Designing a nanobody against a bacterial endonuclease

The surface that the nanobody covered on its target, an endonuclease from Pseudomonadota, was built from a strand, parts of nearby helices and the adjoining loops. Aromatic and aliphatic side chains lay side by side there, along with several acidic and other polar residues. Nothing here rests on a binding measurement; structures and outcomes alike were predicted.

Target sequence: MRIRQPCVYILASQRNGTLYIGVTSDLIARLHQHRTSAVPGFTRDYGVNRLMWFEQHGTMDEAILREKRLKKWNRAWKISMIEELNPHWDDLAIGLGFERLPDHATPRVTRPNRT

Starting binder: QVQLVESGGGLVQAGGSLRLSCAASGFTRRIYSMAWFRRAPGKEREFVAAIIVGFRATFYTDSVKGRFTISRDHAKNTVSLQMNSLRPEDTAVYYCAANSSVGDVFDSGAYRYWGQGTRVTVSA

Modelled complex:
């Protein structure tokens, strides 16, 4: 399904992680680019590719203006806006048909089975 | 108990309009998304339109863009589908669906709650 509508969006690596603000005329295509261009290794461990918030607009000019304003906001204001509608920091791309991305690596604790 | 009740279906001539409504009751959590799906005789259920309630984001299948509008009424947990310029191929049973968690809004399998359906017949 292609949705061609101007959008402003926010990606994060995880809850309270690094934020990326972008604008696009095709959110689904842009999300594919962000999620498939992650290179295995270092960038996957810190990948800024999970959709935390988005907003549809009628024109690209409106979306670009909104994006510019949001980039001037301090981090706390951006987080408050995200949490107002997405308090659990769900990856909203799953709601648009994307496959769930792996969680960030957790150190593995190996327990001896017989000791 | 969660219930979704559709209304507004009926018989209409091609080029005409209908407004479907879906009343939701019994939800204990906020609704994340609501959608309309339809099933024509002998065909599989297909996506028509969806709204992500808090974000007020709307999505449409290509064949209904510009003709159908999904909207949320001022009444809580009620969603409408305004159907204009109706065609015989829009003939189907229309189902309202809802989910209270993030899920693929285009996939019928992602919706936990369903209405019983309302029949729409568009005559040539």
């Amino acid at each position: 399904m292609r949705i061609r509508q101007p959008c402003v969006y926010i990606l994060a690596s995880q809850r309270n992680g690094t934020l990326y603000i972008g604008v696009t005329s095709d959110l689904i295509a842009r999300l594919h680019q962000h999620r498939t261009s992650a290179v295995p290794g270092f960038t996957r461990d810190y990948g800024v590719n999970r959709l935390m918030w988005f907003e549809q607009h009628g024109t690209m000019d409106e979306a670009i203006l909104r994006e510019k304003r949001l980039k001037k906001w301090n981090r706390a204001w951006k987080i408050s806006m995200i949490e107002e509608l997405n308090p659990h920091w769900d990856d909203l791309a799953i709601g648009l048909g994307f496959e769930r991305l792996p969680d960030h690596a957790t150190p593995r604790v190996t327990r001896p089975n017989r000791t | 108990q969660v219930q979704l009740v559709e209304s507004g279906g009926g018989l209409v001539q091609a080029g005409g309009s209908l407004r479907l409504s879906c009343a939701a009751s019994g939800f204990t959590r906020r609704i994340y998304s609501m959608a309309w799906f339809r099933r024509a005789p002998g065909k599989e259920r297909e996506f028509v339109a969806a709204i992500i309630v808090g974000f007020r984001a709307t999505f449409y299948t290509d064949s209904v863009k510009g003709r159908f509008t999904i909207s949320r009424d001022h009444a809580k947990n009620t969603v409408s589908l305004q159907m204009n310029s109706l065609r015989p191929e829009d003939t189907a049973v229309y189902y309202c669906a809802a989910n209270s968690s993030v899920g693929d809004v285009f996939d019928s399998g992602a919706y936990r709650y369903w209405g019983q359906g309302t029949r729409v017949t568009v005559s040539a």

Residues are numbered sequentially along each chain, without an antibody numbering scheme. The starting binder engaged the target mainly through two of its three binding loops. In CDR2, Phe55, Ala57, Thr58 and Phe59 lay along the target strand from Trp53 to Gln56. In CDR3, Val102, Asp104, Val105 and Phe106 met the target segment from Asp90 to Gly97. Each design was made from the best one so far, called the parent, and was compared with it.

1. The first design changed Tyr32 to Arg in the binder's CDR1, where the tyrosine had only grazed target Leu92. After this substitution, the binder was predicted to bind far more loosely, and the starting design remained the parent. The complex could not be modelled reliably, so there were no new contacts to inspect. So faint an original contact did not explain so large a loss; perhaps the ring supported the binder's own loops, or a charge was unwelcome beside the leucine.

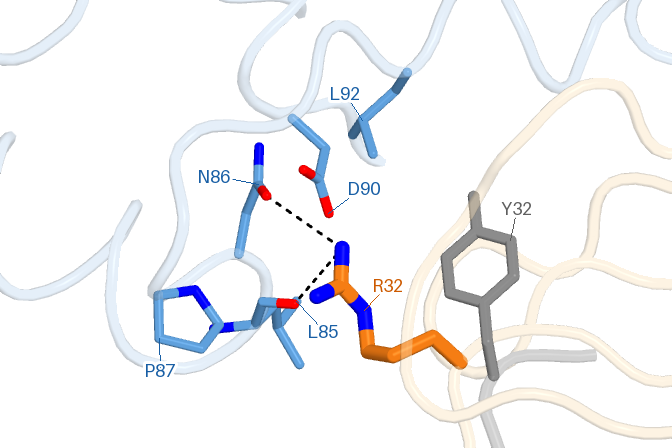
Binder Tyr32 to Arg, with the old side chain in gray, the new one in orange, and target residues including Leu85, Asp90 and Leu92 in blue. Here and below, any dashes link polar atoms that lie close in one sampled model; the discussion ignores those that don't recur across predictions.

2. This design combined Ala57 to Trp with Phe106 to Asn. The alanine had rested against target Phe54 and Gln56, and the phenylalanine against target Ile28 and Leu96. On evaluation, this binder was expected to bind far more weakly than the parent, and it was dropped. No dependable bound arrangement emerged. Tryptophan might have crowded the strand, and asparagine might have left a hydrophobic patch poorly covered, but the two effects could not be separated.

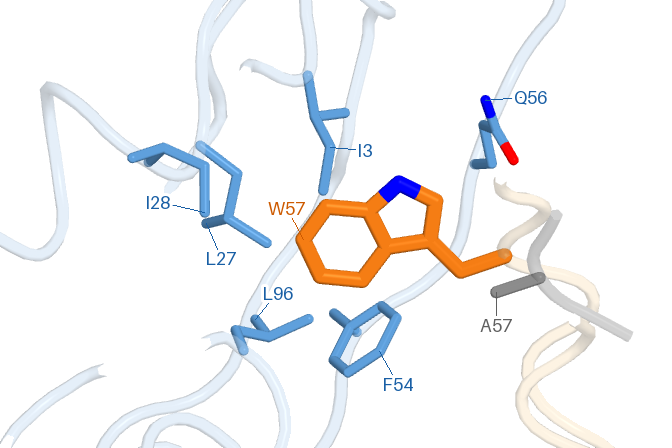
Binder Ala57 to Trp, shown with target residues including Ile28, Phe54, Gln56 and Leu96.

3. In CDR3, Val102 to Asn replaced a side chain that had lain against target Asp90 and Leu92. Placed in the parent, this substitution shifted predicted binding favorably, and the design became the new parent. Asn102 formed hydrogen bonds to the backbone of target Asp91 and Gly95. An amide can both donate and accept hydrogen bonds, whereas a valine side chain can do neither, so the gain probably came from satisfying exposed backbone groups on the target.

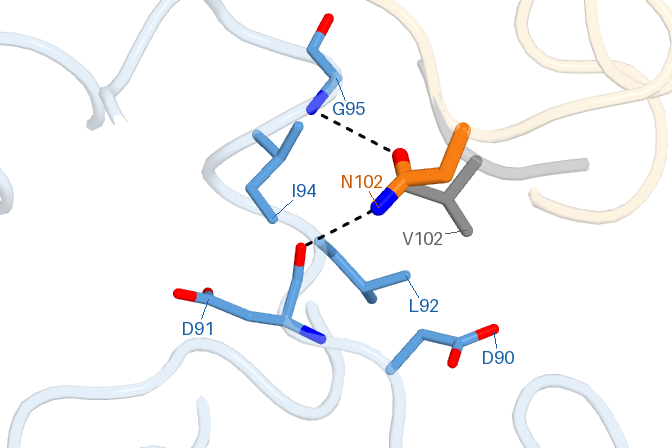
Binder Val102 to Asn, shown with target Asp90, Asp91, Leu92, Ile94 and Gly95.

4. Ala57 to Val enlarged a CDR2 residue that, in this parent, had touched target Phe54. Its modelled effect was to reduce binding, so alanine stayed. The valine reached target Glu55 as well as Phe54, and its neighbors rearranged: binder Thr58 gained hydrogen bonds to target Gln5 and Gln56, while binder Phe59 left target Phe54 for Ile28. The branched side chain may have nudged the loop out of its preferred seat, at a cost the added contacts did not repay.

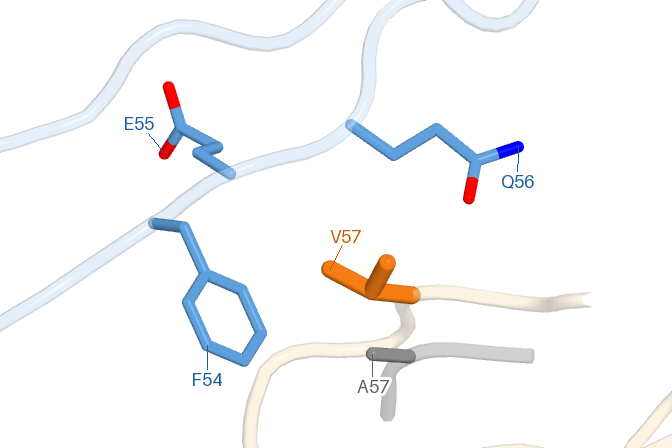
Binder Ala57 to Val, beside target Phe54, Glu55 and Gln56.

5. The next design changed Thr58 to Tyr, at a binder position that had made a backbone hydrogen bond to target Gln56. For this variant, computed affinity stayed about level with that of the parent, which was kept. Tyr58 made the same bond. A contact made through the main chain need not depend on the side chain, which probably explained why a large ring mattered so little.

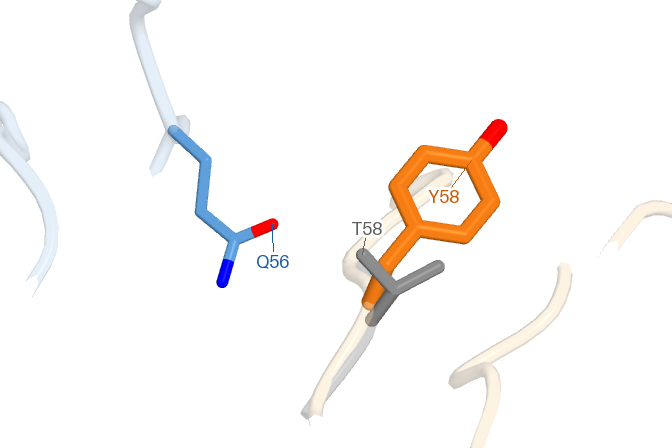
Binder Thr58 to Tyr, beside target Gln56.

6. Phe106 to Leu altered a CDR3 residue whose ring, in this parent, had leaned on target Leu96. The substitution was predicted to disfavor complex formation strongly, and it was discarded. The binder could no longer be placed on the target with confidence. Since leucine is also hydrophobic, the result suggested that this position needed the size or flat shape of the ring, beyond simply being nonpolar.

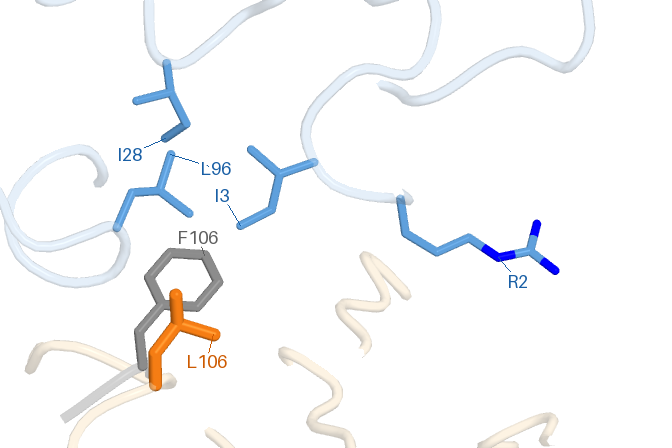
Binder Phe106 to Leu, shown with target Arg2, Ile3, Ile28 and Leu96.

7. Thr58 to Leu returned to the binder residue whose backbone had bonded to target Gln56. After this substitution, the binder was expected to bind much as before, and threonine was retained. The hydrogen bond persisted with Leu58. Small polar, aromatic and aliphatic side chains had now performed alike here, strengthening the inference that the backbone did the work.

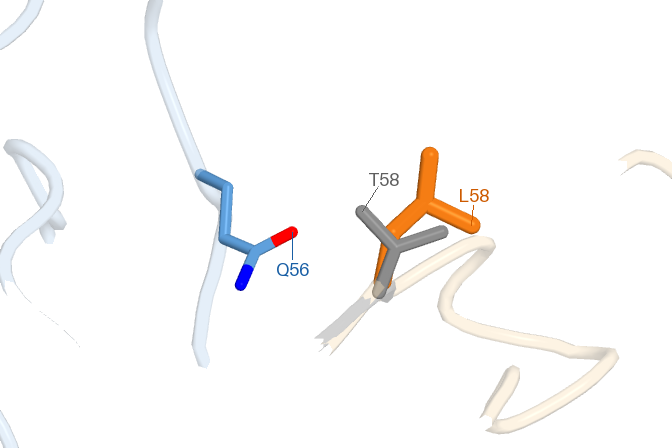
Binder Thr58 to Leu, beside target Gln56.

8. Phe55 to Tyr added a hydroxyl to a CDR2 ring that had nestled among target Trp53, Phe54, Leu85 and Leu92. When evaluated, this binder was predicted to bind more strongly than the parent and replaced it, carrying Tyr55 forward with Asn102. The tyrosine touched the same target residues, so the contacts did not account for the gain. The hydroxyl may have suited a partly exposed edge of the hydrophobic patch, although no new hydrogen bond appeared.

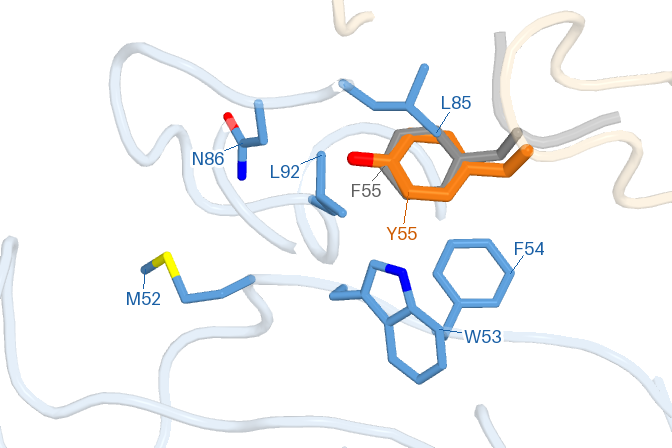
Binder Phe55 to Tyr, among target residues including Trp53, Phe54, Leu85 and Leu92.

9. Val105 to Ile lengthened a CDR3 residue whose main chain had been hydrogen-bonded to that of target Gly95. Introduced into the parent, it left modelled binding about where it was, and it was not adopted. Ile105 kept the bond. Elsewhere, binder Ile52 met target Phe54, binder Phe59 moved from target Phe54 to Ile28, and binder Ala57 lost touch with target Gln56. These shifts apparently balanced out or mattered little, and either branched side chain seemed able to support the backbone pairing.

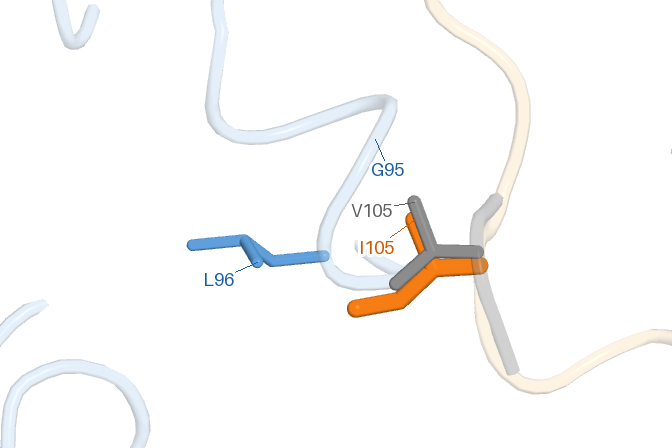
Binder Val105 to Ile, beside target Gly95 and Leu96.

10. Asn102 to Tyr exchanged the binder amide that had bonded to the backbone of target Asp91 and Gly95 for an aromatic ring. What this did to predicted binding was reduce it, and the parent stood. Tyr102 lay against target Leu92, Ile94 and Gly95 but made neither hydrogen bond. In CDR2, Thr58 gained a hydrogen bond to target Gln56, Ala57 lost contact with that residue, and Phe59 traded target Phe54 for Ile28. The added packing was probably a poor replacement for well-placed polar bonds.

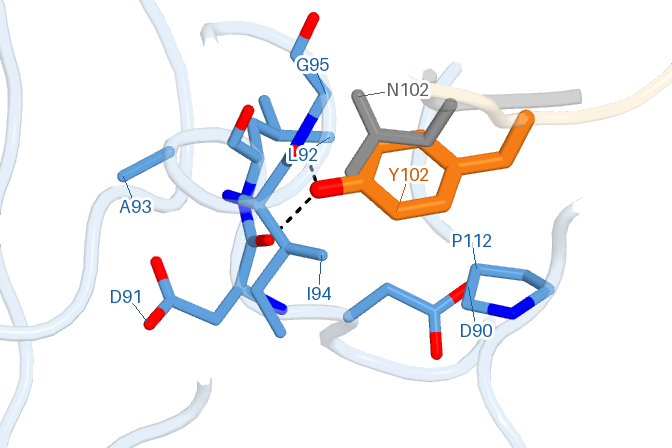
Binder Asn102 to Tyr, shown with target residues including Asp91, Leu92, Ile94 and Gly95.

11. This design paired Gly103 to Arg with Asp104 to Asn in CDR3. The glycine had only brushed target Ile94 and Gly95, and the aspartate had sat against target Gly97. Computed affinity rose relative to the parent, and both substitutions were carried forward. Arg103 and Asn104 made the same contacts as their predecessors, which left the gain without a direct structural explanation. Together they made the loop more positive, which might have suited a region bearing target Asp90 and Asp91, but neither could be credited alone.

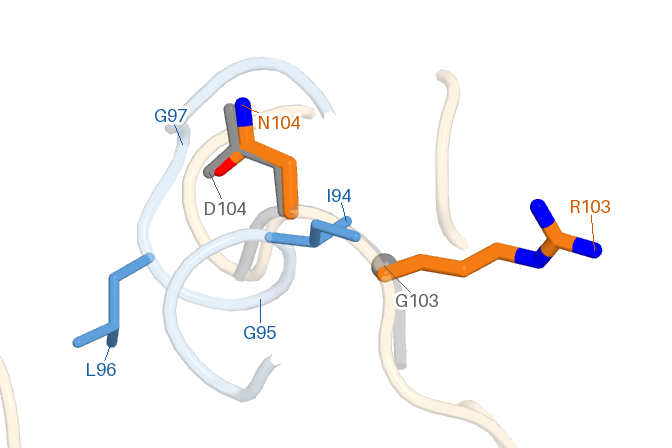
Binder Gly103 to Arg and Asp104 to Asn, shown with target Ile94, Gly95, Leu96 and Gly97.

12. Ala57 to Glu placed an acidic side chain where the binder's methyl group had met target Phe54 and Gln56. It was expected to disfavor complex formation greatly, so the parent was unchanged. Glu57 touched target Phe54, Glu55 and Gln56 and bonded to the backbone of Gln56, while binder Tyr55 lost contact with target Phe54. Extra bulk probably disturbed the loop, as it seemed to with valine, and repulsion from target Glu55 may have deepened the loss.

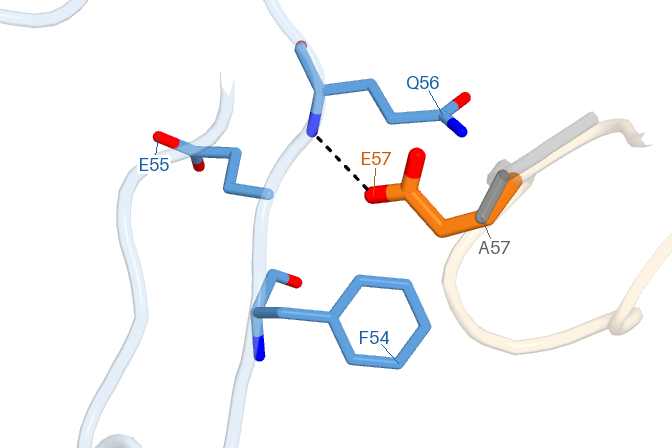
Binder Ala57 to Glu, beside target Phe54, Glu55 and Gln56.

13. Thr58 to Tyr was next combined with Asn104 to Gln. The threonine had made its backbone hydrogen bond to target Gln56, and the asparagine had rested on target Gly97. After both substitutions, the binder was predicted to bind far more loosely, and neither was kept. Both contacts survived and so offered no explanation. Because Tyr58 alone had been neutral, suspicion fell on the longer side chain of Gln104, although that earlier comparison involved a different parent and a joint effect remained possible.

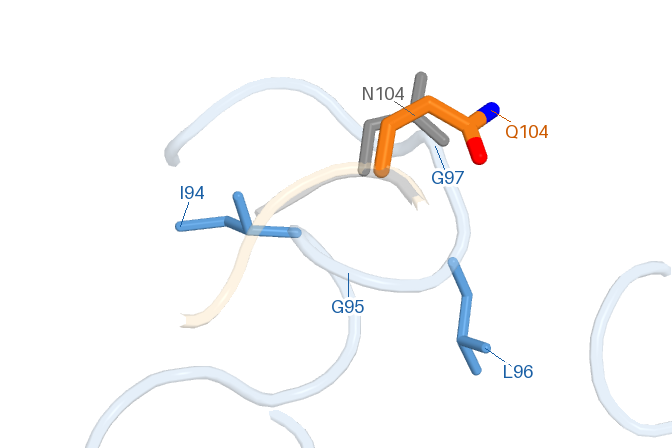
Binder Asn104 to Gln, shown with target Ile94, Gly95, Leu96 and Gly97.

14. Asn102 to Tyr was made again, now in the parent carrying Arg103 and Asn104, where the asparagine had still bonded to the backbone of target Asp91 and Gly95. This binder was modelled as binding more weakly than the parent and was set aside. Here Tyr102 touched target Leu92 and bonded to the backbone of target Leu85. In CDR2, Arg56 gained a salt bridge with target Glu55 and Thr58 a backbone hydrogen bond to target Gln5, while Ala57 lost target Gln56 and Phe59 again left target Phe54 for Ile28. Both tyrosine designs had given up the asparagine's bonds, which made that loss a likely cause.

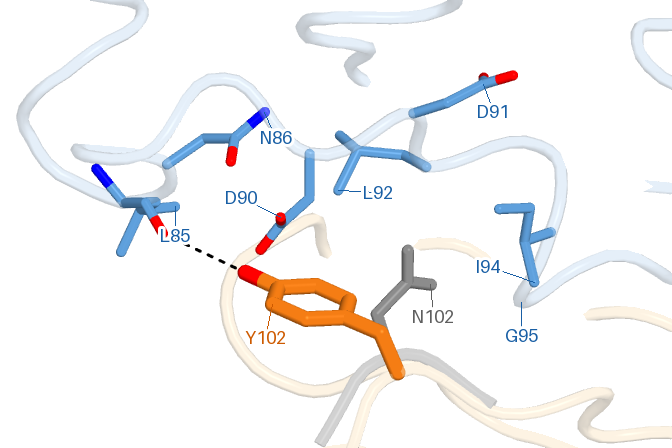
Binder Asn102 to Tyr, shown with target residues including Leu85, Asp91, Leu92 and Gly95.

15. This design joined Tyr55 to Arg with Ala57 to Leu. The tyrosine had contacted target Trp53, Phe54, Leu85 and Leu92, and the alanine target Phe54 and Gln56. Placed in the parent, the pair shifted predicted binding very unfavorably and was rejected. Arg55 retained only target Phe54 and Leu85, whereas Leu57 kept the alanine's partners. Binder Ile52 took the place of Phe59 on target Phe54, binder Thr58 bonded to target Gln5, and binder Asn102 touched target Leu92. A charge on the hydrophobic patch, crowding at binder position 57, or both could have been responsible.

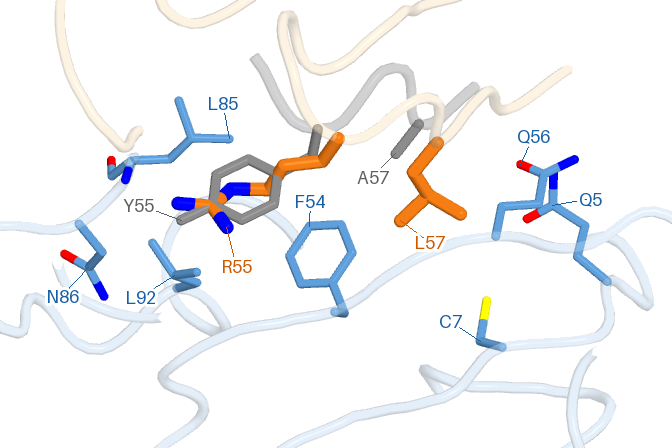
Binder Tyr55 to Arg and Ala57 to Leu, shown with target residues including Phe54, Gln56, Leu85 and Leu92.

16. Tyr55 to Trp was made together with Phe59 to Arg. The tyrosine had sat among target Trp53, Phe54, Leu85 and Leu92, and the phenylalanine had bridged target Phe54 and Leu96. The computed effect was a large reduction in binding, and the parent was retained. Trp55 kept the tyrosine's partners, while Arg59 lay against target Ile28 and bonded to the backbone of target Leu96. Binder Ile52 gained contact with that leucine, but binder Ala57 and Thr58 both lost target Gln56, and binder Phe106 lost target Ile28. Removing the bridging ring may have unsettled the interface, though the larger tryptophan could also have contributed.

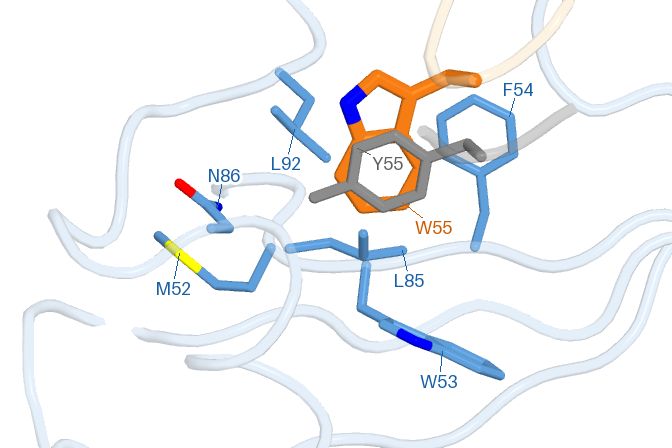
Binder Tyr55 to Trp, among target residues including Trp53, Phe54, Leu85 and Leu92.

The best binder overall was design 11, which carried Phe55 to Tyr, Val102 to Asn, Gly103 to Arg and Asp104 to Asn. It was predicted to bind far better than the starting design, and its interface was modelled with confidence.

Final binder: QVQLVESGGGLVQAGGSLRLSCAASGFTRRIYSMAWFRRAPGKEREFVAAIIVGYRATFYTDSVKGRFTISRDHAKNTVSLQMNSLRPEDTAVYYCAANSSNRNVFDSGAYRYWGQGTRVTVSA

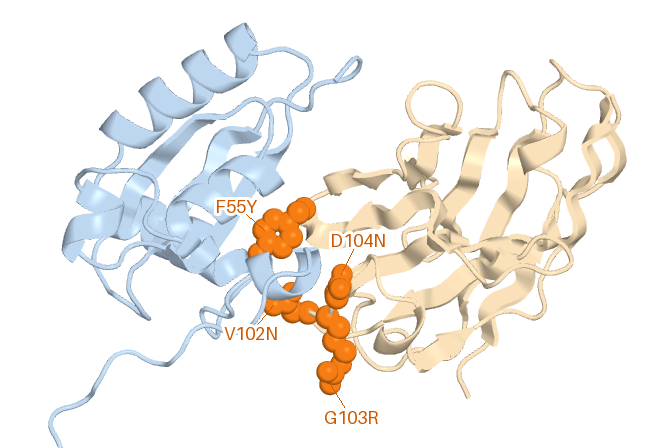
The whole final complex, with the target in pale blue, the binder in pale orange, and the side chains that differ from the start as orange spheres.

Against this target, the predictions favored aromatic rings over the hydrophobic surface. Binder position 55 did best with tyrosine, set among target Trp53, Phe54, Leu85 and Leu92. Binder Phe106 covered target Ile28 and Leu96, and leucine could not stand in for it. Binder Phe59 spanned target Phe54 and Leu96, although it was never changed alone. Binder position 57, close against the target strand, did best with alanine.

Around those rings, the predictions favored hydrogen bonds involving backbone, notably from binder Asn102 to target Asp91 and Gly95. Binder positions 58 and 105 bonded through their own main chains and tolerated the single substitutions tried, and Arg103 with Asn104 was favored as a pair. The predictions argued against larger or acidic residues at binder position 57, tyrosine at 102 and arginine at 32. On the weaker evidence of paired substitutions, they also argued against arginine at 55 or 59 and glutamine at 104.